Editing a nanobody against a Leptospirillum copper-binding protein

A tryptophan in a surface loop is the most distinctive residue of this site on a copper-binding protein from Leptospirillum. Around it lie further loop residues and several strands, including a stretch with two methionines. The binder is a 124-residue nanobody. All structures and binding outcomes here come from a model, and none has been measured.

Target sequence, possibly one domain of the protein: MAGVLGMVLSGTLALADDMGGGMGDMNGMSNMSSGMGSSSSSPAVGHGKGVVKSLDTKAGTVTITHGPIKEFGWKGMTMAFSVKHRSFLSSLKKGEQVQFDVIQDNNGPVITKIEERP

Starting nanobody: QVQLVESVGGLVQPGDSLRLSCAASGPGFSLYNFAWFRQVPGKEREFVSHINRGGLPAYADSVEGRFTISRDSAKRTVYLQMNTLAPEDTAAYYCAATRRPVRKPLSPASYDSWGQGTLVTVSS

Residues are numbered sequentially along each chain, not by an antibody scheme. In the starting model, the nanobody's CDR2 loop runs along target residues T78 to A80 and also reaches T61 and N107. CDR3 meets target W74, K75, M77, Q104 and N106, while framework residue E64 forms a salt bridge with target K53. Each variant makes one edit to the nanobody and is compared with the reference, the best design up to that point.

1. Does L56H, in CDR2, improve binding, or is it a liability? Prediction: it is a serious liability. The leucine rests against target T61 and A80, whereas the histidine variant has no reliable modelled pose. A rigid, polar ring may suit these small side chains less well than a flexible hydrocarbon does. The reference keeps L56.

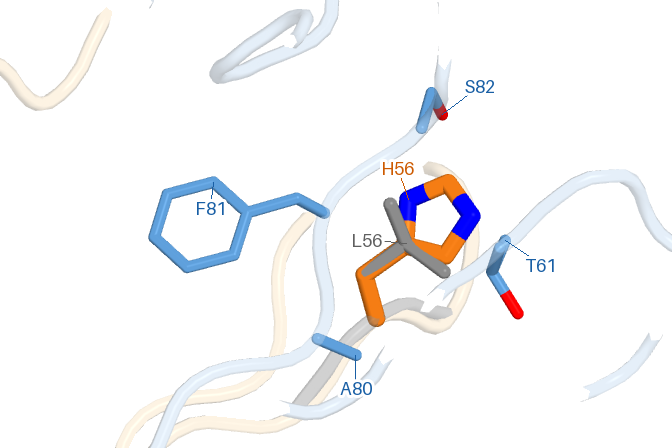
L56H on the earlier design's pose near target T61 and A80, with the old side chain gray, the new one orange and target residues blue. Here and below, any dashes link polar atoms that lie close in one sampled model; the text counts only contacts that most of the models share.

2. Is S107H, in CDR3, likely to hurt the interaction? Prediction: yes, badly. The nanobody's serine makes no lasting contact with the target, yet with histidine the model cannot place the binder confidently. No lost contact explains this, though the larger ring might disturb the shape of the loop. The serine stays.

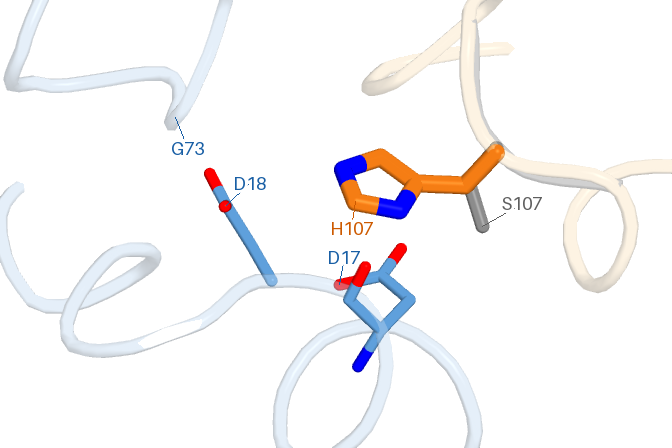
S107H on the earlier design's pose, with target D17, D18 and G73.

3. Which way does affinity move with P105L, in CDR3? Prediction: sharply downward. The proline lies against target W74. Leucine touches W74, M77 and M79, but the pose shifts and the nanobody's L106 loses its contact with target M77. The proline's hold on the loop backbone may be worth more than a longer reach. The edit is dropped.

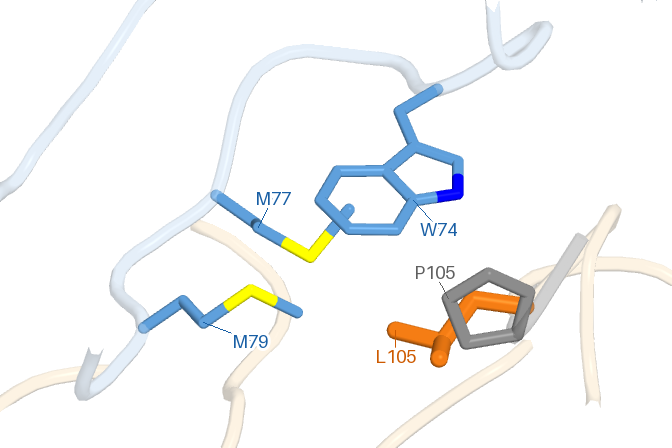
P105L with target W74, M77 and M79, the old binder overlaid on the new pose.

4. On a budget that covers only improvements in binding, does R103L in CDR3 qualify? Prediction: it qualifies; binding goes up. The pose shifts, but both residues make backbone hydrogen bonds to target W74 and Q104 and lean on Q104. The contacts therefore do not explain the gain. One possibility is that leucine covers Q104 without the cost of drawing a charge partly out of water. This variant becomes the reference.

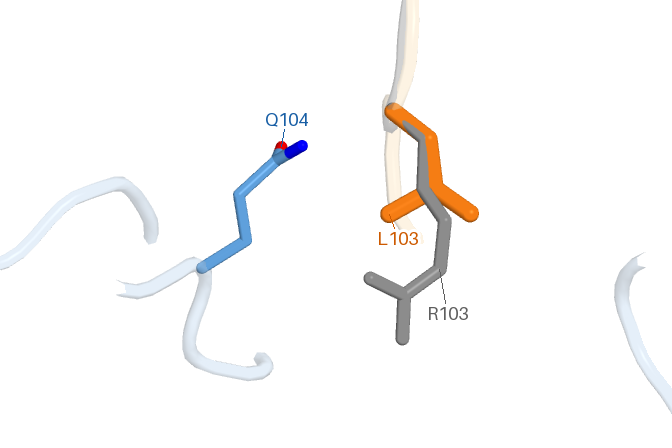
R103L beside target Q104, the old binder overlaid on the new pose.

5. Where does R100K, in CDR3, land relative to the reference? Prediction: on par. Neither arginine nor lysine holds a steady contact with the target, although the pose moves. Exchanging one positive side chain for another seems to matter little here, and R100 remains.

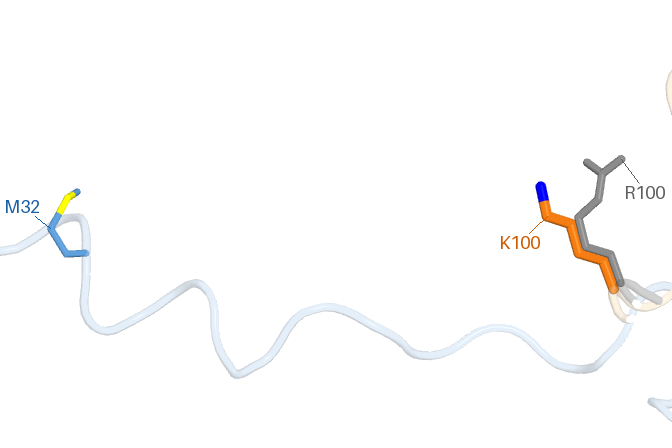
R100K with target M32.

6. Is L103K, in CDR3, an improvement or a liability? Prediction: a major liability. The reference has backbone hydrogen bonds to target W74 and Q104, with leucine lying against Q104, but the lysine variant yields no trustworthy pose. Together with the arginine result, this suggests that positive charge is unwelcome at this position. Leucine is retained.

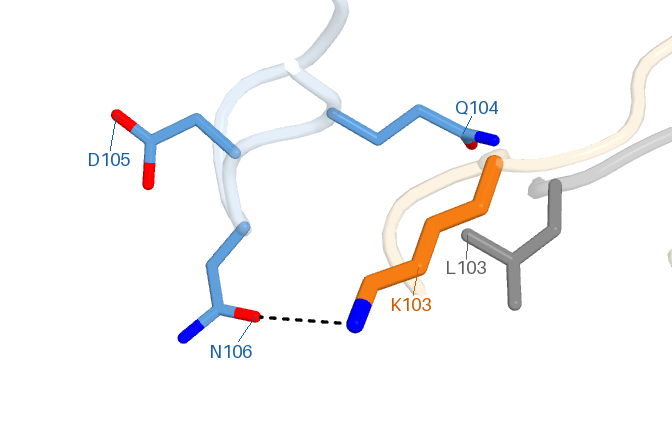
L103K with target Q104, D105 and N106.

7. Could P108A, in CDR3, harm the interaction? Prediction: no, it probably stays the same. Neither residue engages the target consistently. The pose shifts and the salt bridge from nanobody E64 to target K53 disappears, which hints that this charge pair is dispensable. The reference is unchanged.

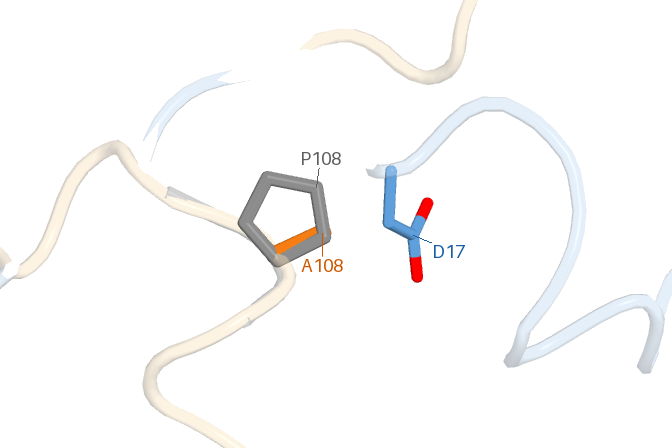
P108A with target D17, the old binder overlaid on the new pose.

8. In which direction does G54V, in CDR2, move affinity? Prediction: upward. Glycine has no side chain and makes no stable contact. With valine the pose adjusts, and the new side chain settles against target N107, whose backbone already hydrogen-bonds to nanobody N52 in the starting model. The added surface contact is a plausible source of the gain. V54 joins L103 in the new reference.

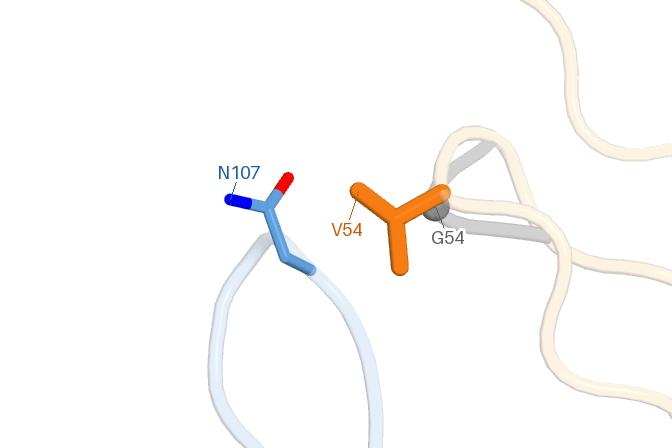
G54V beside target N107.

9. If only better binders earn a place, does A58P in CDR2 qualify? Prediction: it does not; binding falls steeply. Alanine sits against target M79, between two nanobody residues that hydrogen-bond to the target strand's backbone. With proline, no convincing pose emerges. Proline lacks an amide hydrogen and restricts backbone angles, so it may distort this pairing. A58 stays.

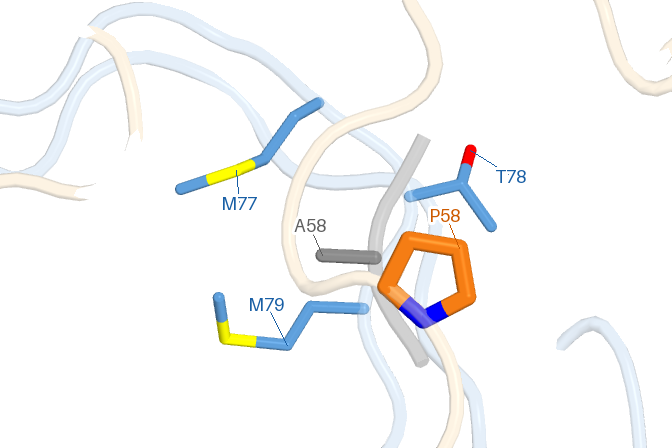
A58P on the earlier design's pose, with target M77, T78 and M79.

10. How does L56Y, in CDR2, stand against the reference? Prediction: far below it. In the current reference, leucine touches target A80. Tyrosine touches T61 instead, and the neighboring nanobody residue P57 also loses its packing against A80. As with histidine, a flat ring seems a poor substitute for leucine here. The edit is discarded.

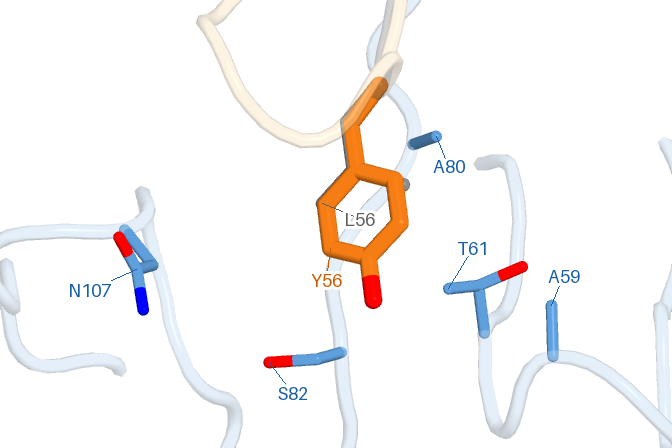
L56Y with target T61, A80 and S82, the old binder overlaid on the new pose.

11. Does Y59L, in CDR2, help binding or hinder it? Prediction: neither; it is neutral. Both residues form a backbone-to-backbone hydrogen bond with target T78. That bond needs no particular side chain, which probably explains why the ring can go without cost. The reference keeps Y59.

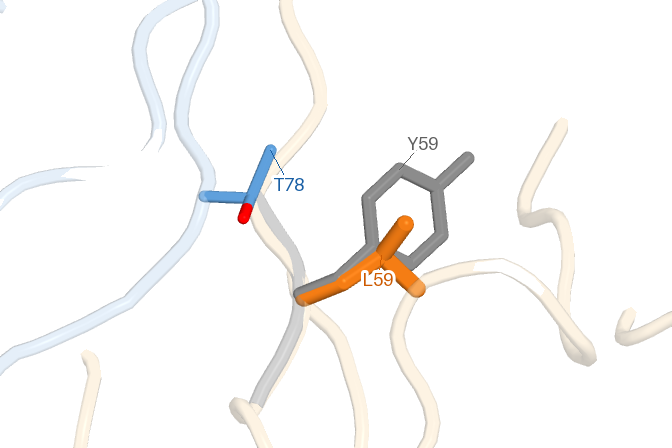
Y59L beside target T78.

12. Is P57A, in CDR2, likely to weaken the interaction? Prediction: no, binding is about the same. Alanine gives up the proline's packing against target A80 but preserves the backbone hydrogen bond to it. As at position 59, the main chain appears to do the important work. P57 remains.

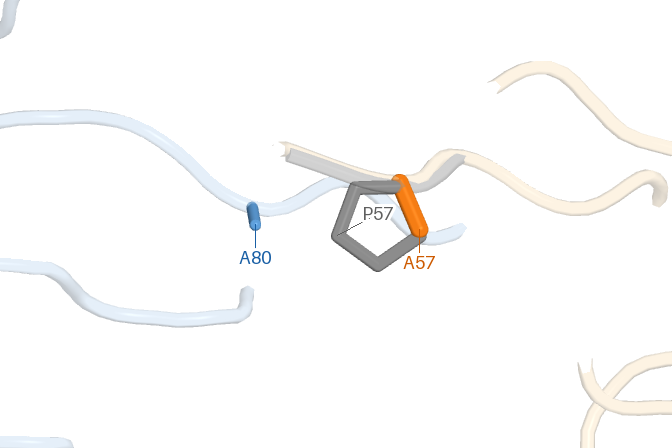
P57A beside target A80.

13. Which way does affinity go with L106F, in CDR3? Prediction: nowhere; it stays put. The nanobody's leucine lies against target K75 and M77, while phenylalanine lies against G73, W74 and K75. The ring seems to trade one patch of contact for another of similar value, and it is not adopted.

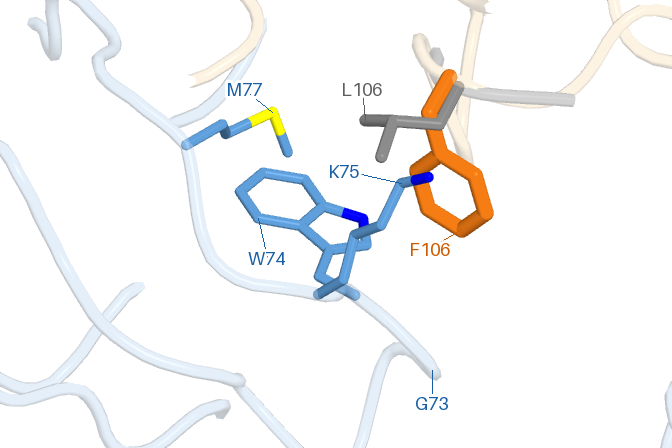
L106F with target G73, W74, K75 and M77, the old binder overlaid on the new pose.

14. With room only for variants that bind better, does V102T in CDR3 make the cut? Prediction: it does not; binding goes down. Valine and threonine both merely graze target Q104, so the contacts offer no explanation. The two are similar in shape, and replacing a methyl with a hydroxyl might affect the loop itself. V102 is kept.

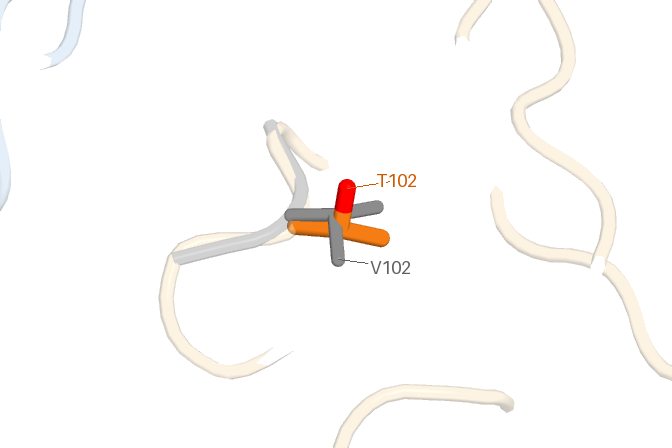
V102T, with no target residue close enough to be drawn.

15. Where does P105N, in CDR3, land relative to the reference? Prediction: well below it, by a large margin. The proline here contacts target W74 and M77. Asparagine instead touches G73 and makes a backbone hydrogen bond with F72, in a shifted pose. Nanobody V102 gains packing on target Q104, but L103 loses it, and nanobody L106 comes off target K75. Since leucine also fares poorly here, the proline probably helps position the neighboring residues. It stays.

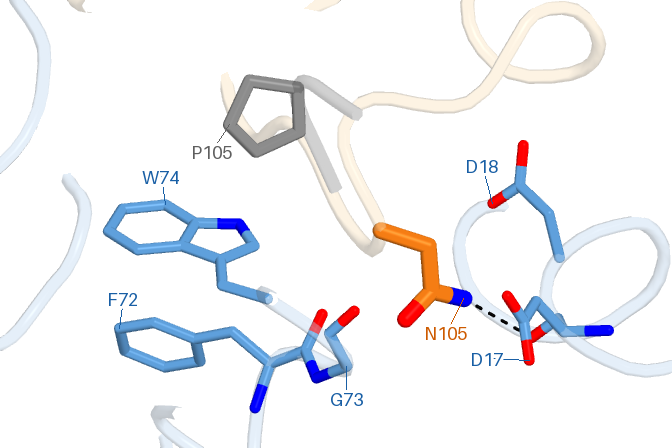
P105N with target F72, G73 and W74, the old binder overlaid on the new pose.

16. Does L106Q, in CDR3, improve binding, or is it a liability? Prediction: it improves binding greatly. Glutamine preserves the leucine's contacts with target K75 and M77 and adds hydrogen bonds to the backbone of K75 and G76. A loop's exposed peptide groups offer partners that an amide can use and that leucine and phenylalanine side chains cannot, which likely accounts for the gain. The reference now carries V54, L103 and Q106.

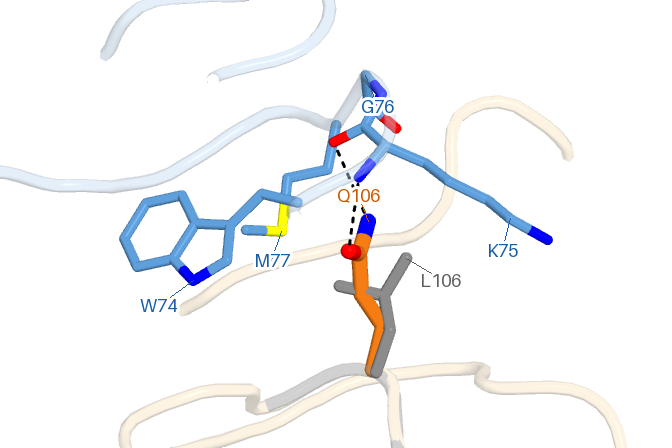
L106Q with target W74, K75, G76 and M77.

17. Would L103Y, in CDR3, hurt the interaction? Prediction: no, it probably changes little. Like leucine, tyrosine rests on target Q104 and keeps the backbone hydrogen bonds to W74 and Q104. There seems to be room for a ring but no reward for it, so L103 stays.

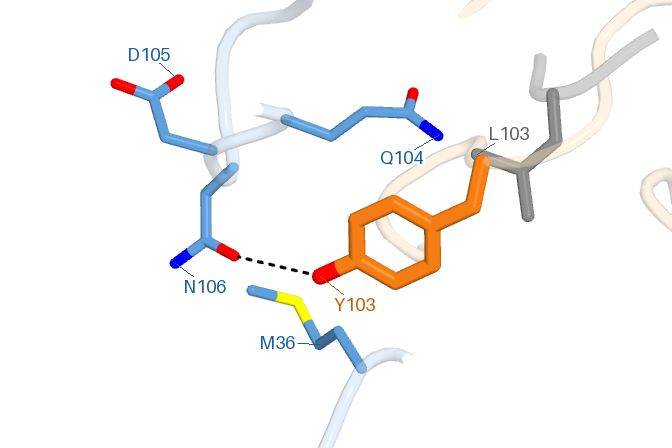
L103Y with target Q104, D105 and N106.

18. In which direction does affinity move with L103F, in CDR3? Prediction: it holds level. Phenylalanine repeats the leucine's backbone bonds to target W74 and Q104 and its packing on Q104. Leucine, tyrosine and phenylalanine thus fare alike, suggesting that the lack of a positive charge matters more than exact shape. The reference stands.

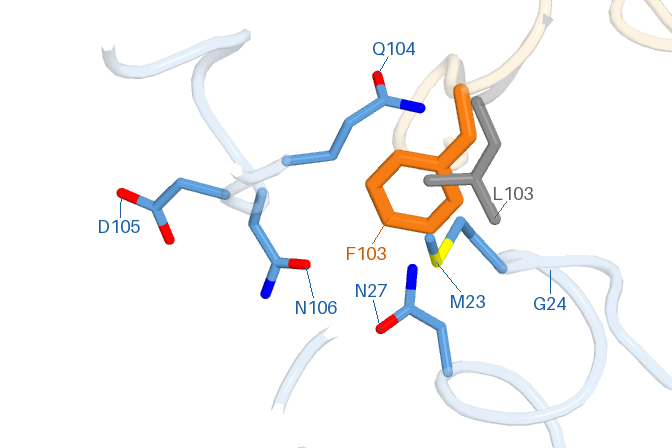
L103F with target Q104, D105 and N106, the old binder overlaid on the new pose.

The best design overall is variant 16, which combines G54V, R103L and L106Q. It is predicted to bind far better than the starting nanobody, and its interface is modelled with confidence.

Final nanobody: QVQLVESVGGLVQPGDSLRLSCAASGPGFSLYNFAWFRQVPGKEREFVSHINRVGLPAYADSVEGRFTISRDSAKRTVYLQMNTLAPEDTAAYYCAATRRPVLKPQSPASYDSWGQGTLVTVSS

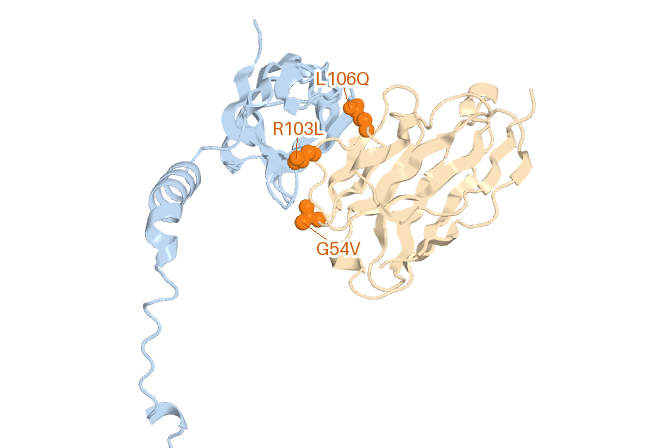
The whole final complex, with the target pale blue, the binder pale orange and the side chains that differ from the start as orange spheres.

What does this target want from a binder? Along its T78 to A80 strand, the predictions favor backbone pairing with nanobody positions 57 and 59, where alanine and leucine respectively are tolerated. Between them, they favor alanine over proline at 58, against target M79. Leucine at 56 suits target A80 better than histidine or tyrosine does, and valine at 54 adds contact with target N107.

In CDR3, the predictions favor an uncharged, largely hydrophobic side chain at 103 over target Q104, proline at 105 against target W74, and glutamine at 106 to hydrogen-bond with the backbone of target K75 and G76. They argue against arginine or lysine at nanobody position 103 and against leucine or asparagine at 105. They also disfavor threonine at 102 and histidine at 107, even though the nanobody's original residues there make little or no contact with the target.